# Antibody substitutions against a YkuJ family protein

The target was a YkuJ family protein from Limosilactobacillus.

Target sequence: MQLLFNKNKGDEPVASSSLEKIINRLQAMTLDQTADRQKRTFEQFGIPLCEVTYIRSTREFIFLRYRPRERFHFDELDLAAIEVFNCLYDFRHTF

Starting antibody Fv, numbered sequentially along each chain: VH: EVQLVESGGGVVQPGRSLRLSCAASGFTFSDYAMHWVRQAPGKGPEWVAVIFNPGNLTHSADSVKGRFTISRDNSFNTLYLQMNSLGPEDTAVYYCARNGGFGVPKIHWSYFDFWGQGTLVTVSS VL: QSVLTQPPSVSGAPGQRVTISCTGSSSNIGAGKPVHWYQQLPGRAPKLLIFDNNKRPSGVPDRFSGSKSGTSASLAITGLQTEDEAYYYCQSFDTSRYSTVFGGGTKVTVL

The two are predicted to dock like this:
């Protein structure tokens, strides 16, 4: 089910939990030494929306949004996480 | 009412460091991405950096990357800017700015709905 | 210099209409990124005037309006008043710089 950013009385925001999951998944990519290139697809309702490729040899993240098509090359995990989060948020608020 | 109050500006020699603070009140600080924006005398604004609350994710302008670090302390409703290796090109009024829109880090759509009064940083040549 | 290009100045008599252009490129306004506008009175911080191309925050009079077309945006001020004398800045996002970008500013003078 889609997550919306809400104020929780005395509690952690829902947006913080969703972004933390994205960060954790991207961090796991950087720790996986089984191949030079690691790719993860991110989706909502089973629909793939974007992907991130990590290249261990160059420490580069390649973000690709499918619709509309946008590609960014980052040297920081934070920027990849921001783009993934924005991509999933846009889809939740389109429907 | 929303208030943002910057402090820590002053006159420094080239190569030195300064740390700016921004005290926030009148809103739930932890729900908002926060920015630093600077304005050199007689010039338009220049975006410096953003920090998002979830995960303390950050991004900085190329002109300050590697020299400036944005951070926040949600327990004290305070935004910071650590400025290292200052040069004359860093002379500006530095503003703390709140990211507009409800709680989501939409960096492509960022706008600044509230600004502080600014703190002047002068790097003497 | 500035990524977004604005005329350095515009002027008008009280009661008249002035427009301020903001010209970008295919990597910002032309990539569909929104345009925001700020008013800056002398000695003051900028204040949000228009966001998301054409939306006014609470407290901004409806004589301020924004529009966007192609790679450019425009701010219109109708019924020009003496207190409108200020600097005006446009702002958007640039995908090639992966950064928020501003115009160099336009001084509005009321004659």
């Amino acid at each position: 089910m889609q997550l919306l950013f809400n104020k929780n009385k005395g509690d952690e925001p829902v947006a913080s939990s969703s972004l933390e999951k994205i960060i954790n998944r991207l961090q796991a990519m950087t720790l996986d030494q089984t191949a030079d290139r690691q790719k993860r697809t991110f989706e909502q309702f089973g629909i793939p929306l974007c992907e991130v490729t990590y290249i261990r040899s160059t420490r580069e993240f390649i973000f690709l949004r499918y619709r509309p098509r946008e590609r960014f090359h980052f040297d920081e995990l934070d920027l990849a996480a921001i783009e993934v989060f924005n991509c999933l948020y846009d889809f939740r608020h389109t429907f | 009412e929303v208030q943002l109050v910057e402090s820590g500006g002053g006159v420094v020699q080239p190569g030195r460091s300064l740390r700016l603070s921004c005290a926030a009140s009148g809103f739930t600080f932890s729900d908002y991405a926060m920015h630093w924006v600077r304005q050199a005398p007689g010039k338009g604004p220049e975006w410096v950096a953003v920090i998002f609350n979830p995960g303390n994710l950050t991004h900085s302008a190329d002109s300050v990357k590697g020299r400036f670090t944005i951070s926040r302390d949600n327990s004290f409703n305070t935004l910071y800017l650590q400025m290292n290796s200052l040069g004359p090109e860093d002379t500006a009024v530095y503003y703390c700015a709140r990211n507009g829109g409800f709680g989501v880090p939409k960096i492509h759509w960022s706008y600044f709905d509230f600004w502080g009064q600014g703190t002047l940083v002068t790097v003497s040549s | 210099q500035s990524v977004l290009t604005q005329p350095p100045s515009v002027s008008g008599a009280p009661g008249q209409r002035v427009t301020i252009s903001c010209t970008g490129s295919s990597s910002n306004i032309g990539a569909g990124k929104p345009v925001h506008w700020y008013q800056q009175l002398p000695g003051r911080a900028p204040k949000l005037l228009i966001f998301d191309n054409n939306k006014r925050p609470s407290g901004v009079p409806d004589r301020f309006s924004g529009s966007k077309s192609g790679t450019s945006a425009s701010l219109a001020i109708t019924g020009l008043q003496t207190e409108d004398e200020a600097y005006y800045y446009c702002q958007s996002f640039d995908t090639s710089r992966y950064s928020t970008v501003f115009g160099g500013g336009t001084k509005v003078t009321v004659l």

All structures and binding outcomes here were computed, and none was measured.

## Design 1

Heavy p.Pro54Phe left predicted affinity essentially unchanged from the template, the best design so far and initially the starting antibody. In CDR-H2, proline had rested against target Ser16, which the larger phenylalanine only grazed. Heavy Ile107 gained a backbone hydrogen bond to target Asn86, while heavy Val104 lost target Tyr89, perhaps an even trade. The template stayed.

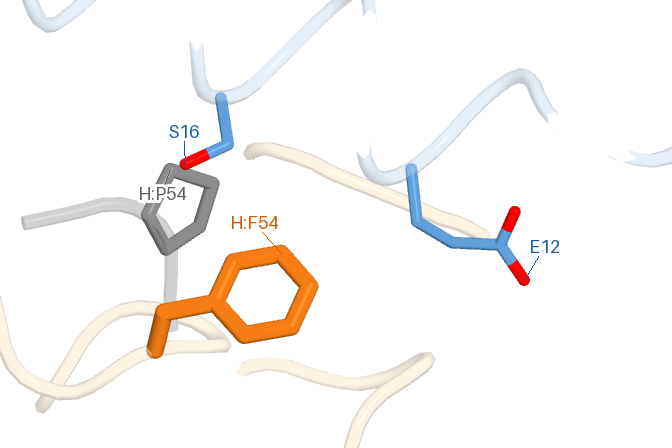
Heavy p.Pro54Phe near target Glu12 and Ser16, with the old binder overlaid on the new pose (old side chain gray, new orange, target residues blue). Dashes in these pictures mark polar contacts in a single prediction; the text goes by what most predictions agree on, which may be fewer bonds.

## Design 2

Heavy p.Leu57Tyr / heavy p.Phe102Ile / light p.Lys33Ser made a far poorer predicted binder, with no reliable pose. In the template, heavy Leu57 of CDR-H2 lay against target Leu19, Asp78 and Ile82, and light Lys33 of CDR-L1 formed a salt bridge with target Glu70. Heavy Phe102 had no stable contact. Tyrosine may have crowded a site suited to leucine, and serine lacks lysine's charge, but neither effect was isolated.

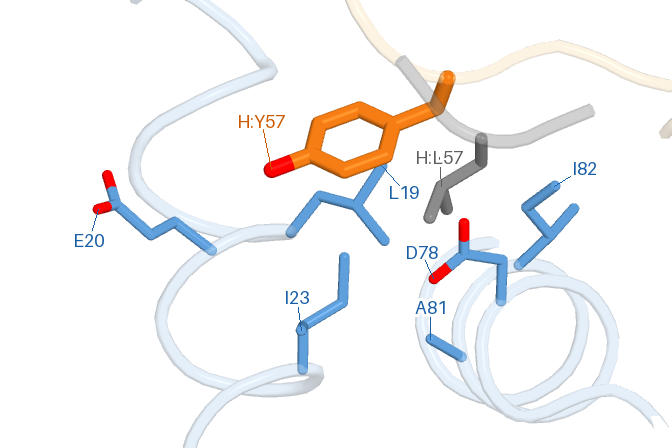
Heavy p.Leu57Tyr near target Leu19, Asp78 and Ile82.

## Design 3

With heavy p.Phe102Thr / heavy p.Trp109Lys / light p.Tyr98Asn, predicted affinity fell sharply and the complex could not be modelled confidently. Light Tyr98 of CDR-L3 had nestled against target Phe72, Phe74, Leu79 and Glu83, also hydrogen-bonding to that glutamate. Asparagine is too short to cover the same surface. That seemed the likeliest cause, since the two CDR-H3 residues had made little contact, heavy Trp109 just brushing target Asp90.

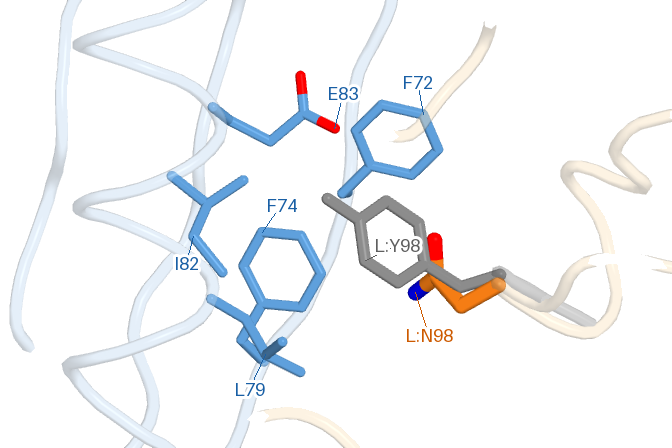
Light p.Tyr98Asn overlaid on the template's pose, beside target Phe72, Phe74, Leu79 and Glu83.

## Design 4

Light p.Tyr98Phe was predicted to weaken binding. Phenylalanine kept the ring's contacts but, lacking the hydroxyl, lost the hydrogen bond to target Glu83. The pose shifted, and heavy Val104 left target Tyr89. This single substitution suggested that the site rewarded a hydrogen-bond donor as well as an aromatic ring.

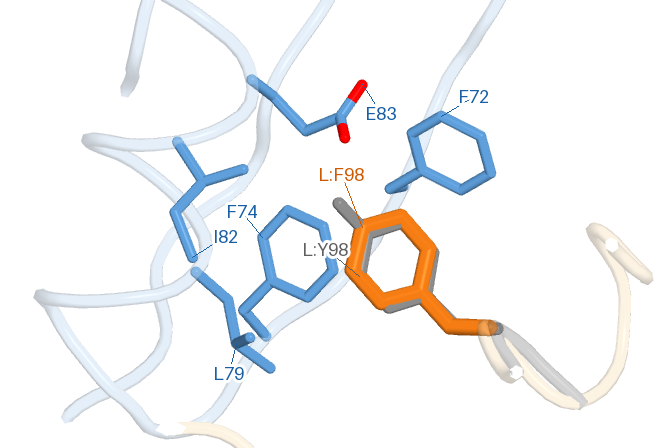
Light p.Tyr98Phe among target Phe72, Phe74, Leu79 and Glu83.

## Design 5

Heavy p.Val104Met was predicted to be tolerated, without improving on the template. In CDR-H3, valine had touched target Phe85 and Tyr89. The longer, flexible methionine kept Phe85 and exchanged Tyr89 for Ala15, so either hydrophobic side chain apparently served.

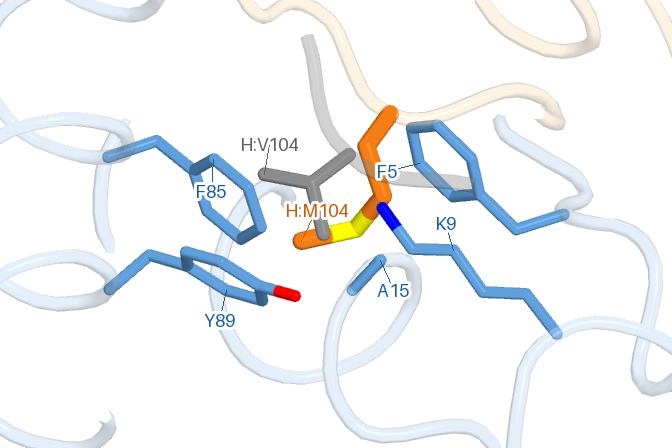
Heavy p.Val104Met near target Ala15, Phe85 and Tyr89.

## Design 6

Heavy p.Asp31Ile / heavy p.His108Phe / light p.Tyr98Phe was predicted to be severely damaging, and no dependable pose emerged. Heavy Asp31 of CDR-H1 had contacted target Lys7. Heavy His108 of CDR-H3 had leaned on target Phe72 and, like light Tyr98, hydrogen-bonded to target Glu83. Phenylalanine can replace neither bond, so leaving that carboxylate without its partners may explain a larger loss than in design 4.

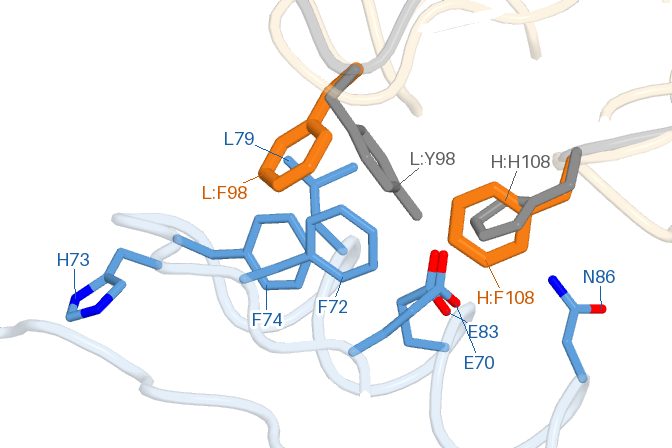
Light p.Tyr98Phe and heavy p.His108Phe overlaid on the template's pose, near target Phe72, Phe74 and Glu83.

## Design 7

Heavy p.Phe102Val / heavy p.Trp109Gln / light p.Tyr98Asn was predicted to bind much more weakly. Its placement on the target was uncertain. It echoed design 3 with different heavy-chain replacements, again implicating the loss of the light Tyr98 ring, though not proving it.

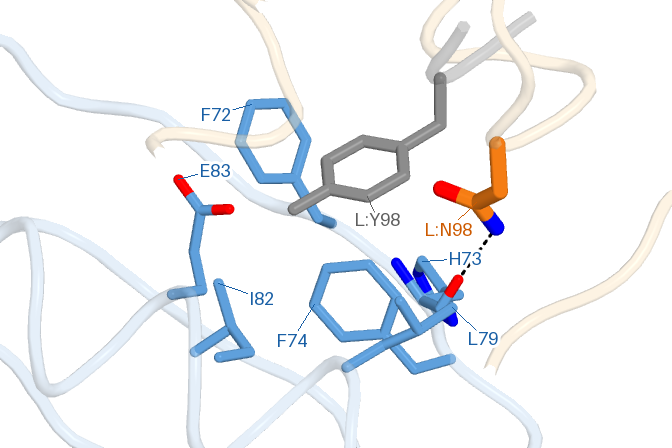
Light p.Tyr98Asn near target Phe72, Phe74, Leu79 and Glu83.

## Design 8

Predicted affinity dropped steeply with heavy p.Phe102Met / heavy p.His108Leu / light p.Tyr98Ile, which yielded no trustworthy pose. Leucine and isoleucine offer neither rings for target Phe72 nor donors for target Glu83. Hydrophobicity alone seemed insufficient for this partly charged patch.

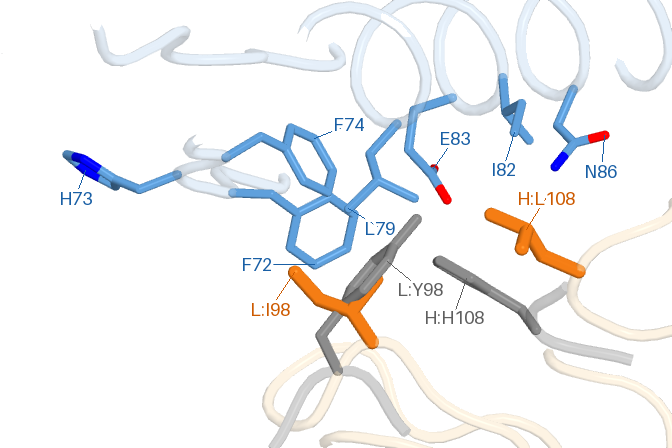
Light p.Tyr98Ile and heavy p.His108Leu near target Phe72, Leu79 and Glu83.

## Design 9

Heavy p.Pro105Leu was predicted to strengthen binding and became the template. This CDR-H3 position kept its backbone hydrogen bond to target Asn86 but lost proline's contact with target Phe85. The pose shifted, and heavy Ile107 gained a backbone hydrogen bond to Asn86. Removing proline's constraint may have let the loop settle better against the helix. The contacts did not fully explain the gain, however, since design 1 had acquired the same bond without net benefit.

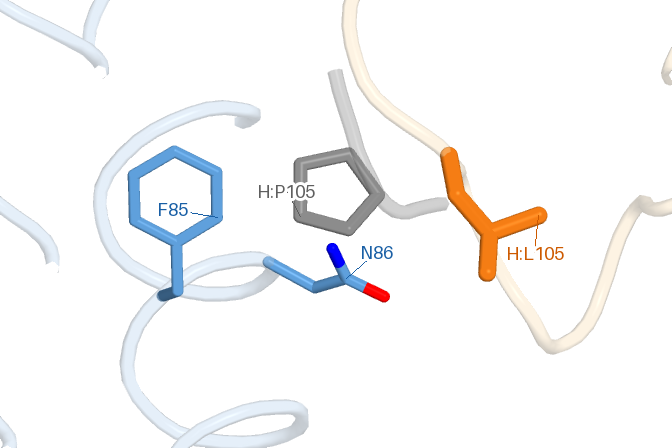
Heavy p.Pro105Leu beside target Phe85 and Asn86.

## Design 10

Heavy p.Phe52Tyr / heavy p.Leu105Glu / light p.Tyr98Lys was a much poorer predicted binder than the new template, and its pose was unresolved. Heavy Phe52 of CDR-H2 had rested on target Ile82. All three replacements added polarity near hydrophobic target residues. Lysine could in principle pair with target Glu83, but could not reproduce tyrosine's flat ring. Their separate effects remained unknown.

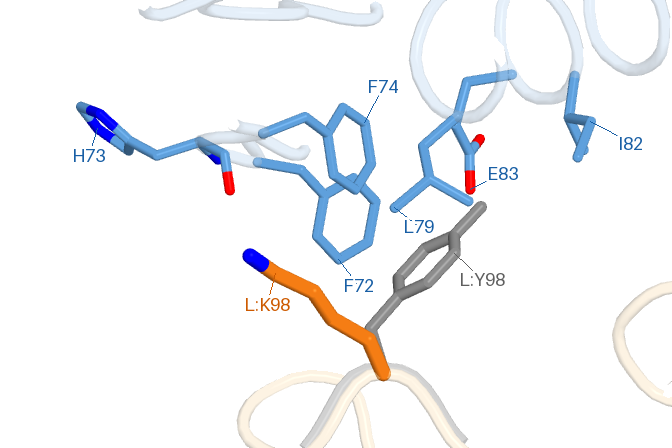
Light p.Tyr98Lys overlaid on the template's pose, near target Phe72, Phe74 and Glu83.

## Design 11

Heavy p.Pro54Ser / heavy p.Gly103Ala / light p.Tyr98His was predicted to weaken binding greatly. Histidine retained target Phe74, Leu79 and the Glu83 hydrogen bond, but its smaller ring lost Phe72. Serine gave up the contact that proline had by then made with target Leu19, while heavy position 103 remained unengaged. The pose shifted, and framework residue heavy Lys65 reached target Glu76. Preserving the hydrogen bond was not enough, probably because hydrophobic contact was lost.

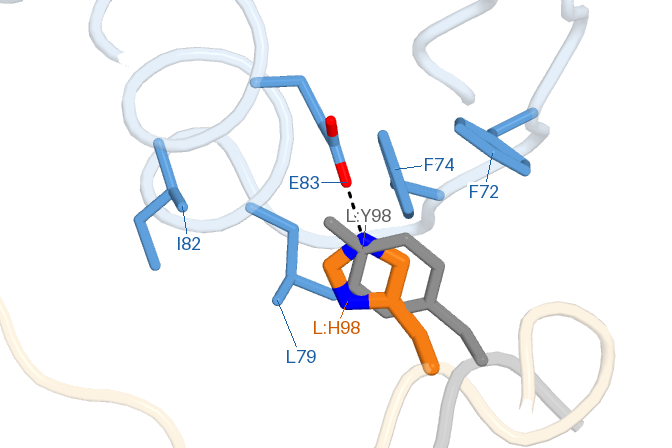
Light p.Tyr98His near target Phe72, Phe74, Leu79 and Glu83.

## Design 12

Predicted affinity rose with heavy p.Asp31Glu / heavy p.Gly55Leu / heavy p.Trp109Gln, and all three were carried into the template. In CDR-H2, glycine had only skimmed target Leu19, whereas leucine settled against both Leu19 and Glu20 on that helix. Heavy Glu31 came to brush target Gln2, and heavy position 109 had no lasting contact before or after.

As the pose shifted, heavy Pro54 met target Leu4 and heavy Leu105 met target Phe85. Heavy Val104 lost target Tyr89, and heavy Ile107 lost its bond to target Asn86. Leucine's added nonpolar surface was a plausible source of the gain, but it was not tested alone.

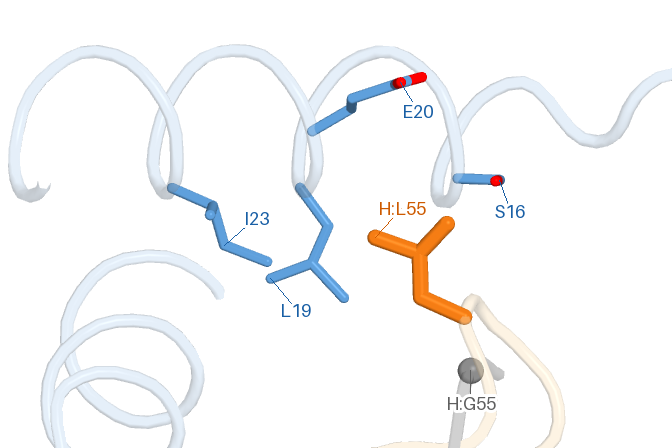
Heavy p.Gly55Leu beside target Leu19 and Glu20.

## Design 13

Light p.Thr95Tyr was predicted to bind more weakly than the updated template. Both threonine and tyrosine contacted target Phe72 from CDR-L3, so the added ring found no new partner. Elsewhere, heavy Pro54 lost target Leu4. The extra bulk may have disturbed the fit, although the local contacts did not show how.

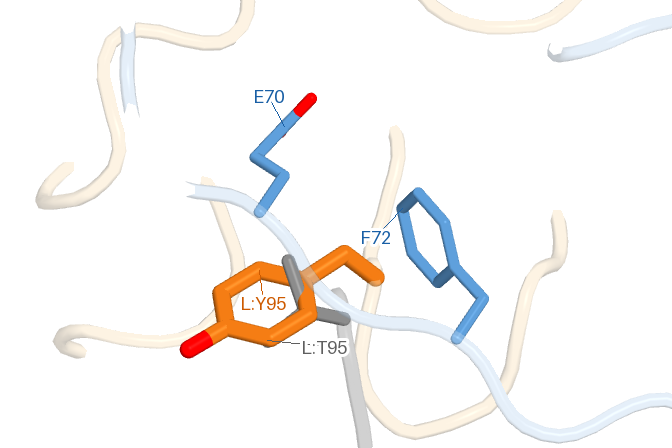
Light p.Thr95Tyr near target Glu70 and Phe72.

## Design 14

Heavy p.Phe102Met / heavy p.Leu105Ser / heavy p.Ile107Met lowered predicted affinity. Leucine had by now lodged among target Leu4, Ile82 and Phe85, with its backbone bonded to Asn86. The small, polar serine made only glancing contact with Ile82 and Asn86. Neither methionine engaged the target, and heavy Phe102's faint touch on target Leu3 vanished. The pose moved, and heavy Pro54 lost target Leu4. Emptying leucine's hydrophobic site was the likeliest cost.

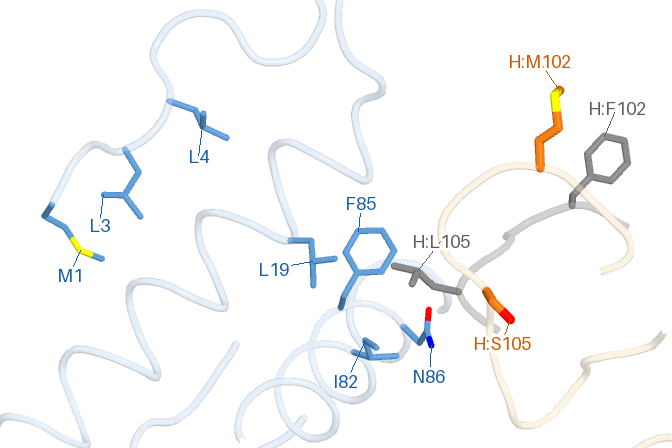
Heavy p.Leu105Ser and p.Phe102Met near target Leu3, Leu4, Ile82 and Phe85.

## Design 15

Heavy p.Glu31Asp / heavy p.Phe102Asn / heavy p.His108Phe was predicted to be damaging. Phenylalanine at heavy 108 contacted target Leu79, abandoning histidine's contact with Phe72 and hydrogen bond to Glu83. Heavy Asp31 lay near the like-charged target Glu12, and heavy Asn102 made no lasting contact.

In the altered pose, the backbone bond to target Asn86 passed from heavy Leu105 to heavy Lys106. Leu105 gained target Tyr89, while heavy Pro54 lost target Leu4. Both the missing Glu83 bond and charge repulsion could have contributed.

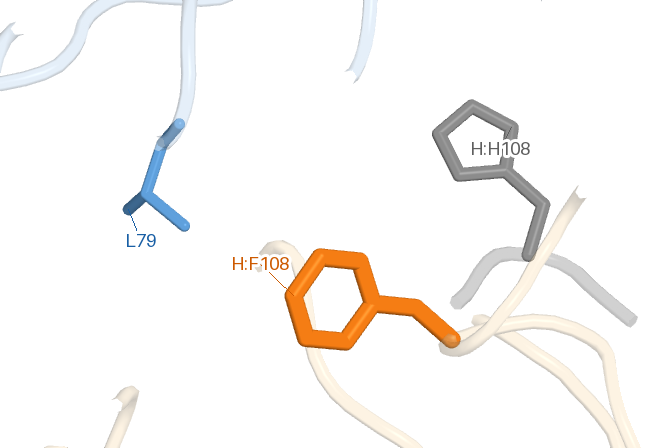
Heavy p.His108Phe near target Leu79, with the old binder overlaid on the new pose.

## Design 16

Heavy p.Leu105Asp alone made a far poorer predicted binder. The backbone hydrogen bond to target Asn86 survived, but the contacts with target Leu4, Ile82 and Phe85 disappeared. This isolated the side chain's importance. A carboxylate is costly to bury among hydrophobic residues, which may explain a heavier loss than in the serine-containing design 14.

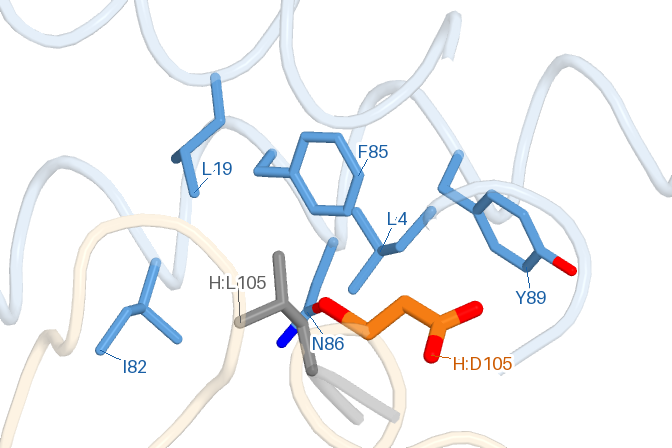
Heavy p.Leu105Asp near target Leu4, Ile82, Phe85 and Asn86.

## Design 17

Predicted affinity held steady with heavy p.Asn53Met. In CDR-H2, asparagine had scarcely reached target Leu4, while methionine made fuller contact. Other heavy-chain residues already touched Leu4, so further coverage perhaps added little. The substitution was not kept.

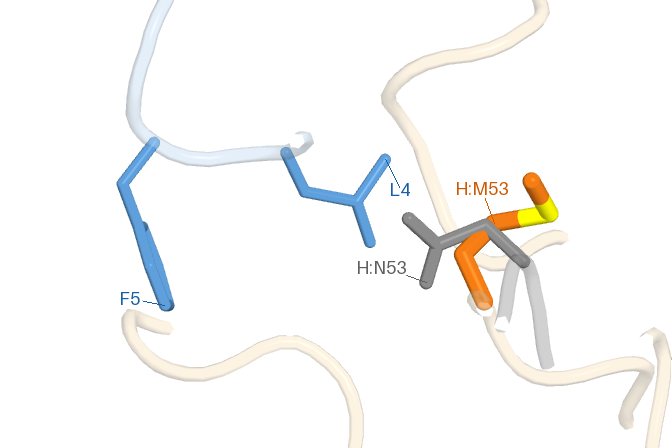
Heavy p.Asn53Met beside target Leu4 and Phe5.

## Design 18

Heavy p.Glu31Leu / heavy p.Leu57Val / light p.Tyr98Ser was predicted to bind far more weakly, and no convincing pose was found. Serine has a hydroxyl but lacks tyrosine's ring and reach. Valine shortened the side chain that had spanned target Leu19, Asp78 and Ile82. Either could have mattered more than losing heavy Glu31's marginal contact with target Gln2.

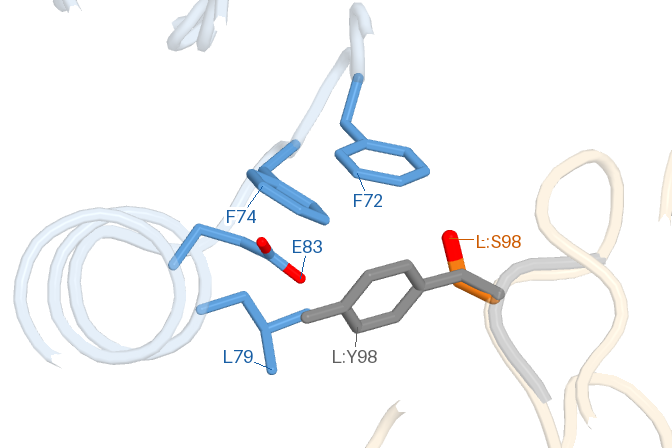
Light p.Tyr98Ser overlaid on the template's pose, near target Phe72, Phe74, Leu79 and Glu83.

## The best design

Design 12 was the best overall, carrying heavy p.Asp31Glu / p.Gly55Leu / p.Pro105Leu / p.Trp109Gln and an unchanged light chain. It was a far better predicted binder than the starting antibody, with a confidently modelled interface.

Final sequence: VH: EVQLVESGGGVVQPGRSLRLSCAASGFTFSEYAMHWVRQAPGKGPEWVAVIFNPLNLTHSADSVKGRFTISRDNSFNTLYLQMNSLGPEDTAVYYCARNGGFGVLKIHQSYFDFWGQGTLVTVSS VL: QSVLTQPPSVSGAPGQRVTISCTGSSSNIGAGKPVHWYQQLPGRAPKLLIFDNNKRPSGVPDRFSGSKSGTSASLAITGLQTEDEAYYYCQSFDTSRYSTVFGGGTKVTVL

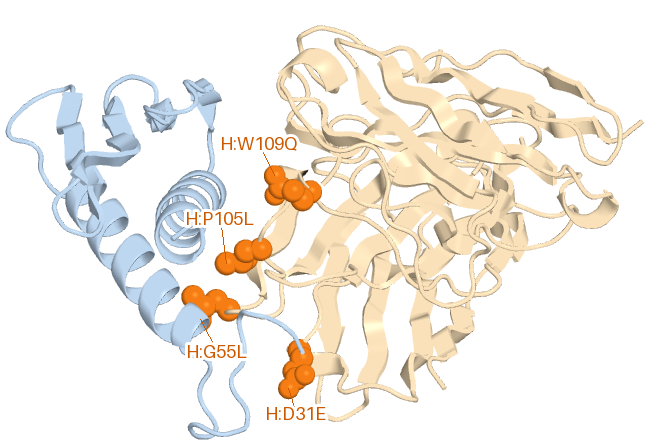
The final complex, with the target pale blue, the binder pale orange and side chains differing from the start as orange spheres.

## What the predictions favored

Around target Phe72, Phe74, Leu79 and Glu83, the predictions favored rings that could also donate hydrogen bonds: tyrosine at light 98 and histidine at heavy 108. Every design replacing either fared worse, although only light p.Tyr98Phe was tested alone.

Target Leu4, Ile82 and Phe85 favored hydrophobic leucine at heavy 105, with its backbone bonded to target Asn86. Nonpolar CDR-H2 residues, heavy Phe52, Pro54, Leu55 and Leu57, covered the neighboring surface, including target Leu19. Lysines complemented the acidic residues in the final model: heavy Lys65 paired with target Asp75 and Glu76, heavy Lys106 with Asp90, and light Lys33 with Glu70.

Extra bulk brought no predicted gain at heavy 53, 54 or 104, and tyrosine was unfavorable in place of threonine at light 95. Above all, the predictions argued against putting an acidic side chain at heavy 105, shrinking light Tyr98, or depriving target Glu83 of its hydrogen-bond partners.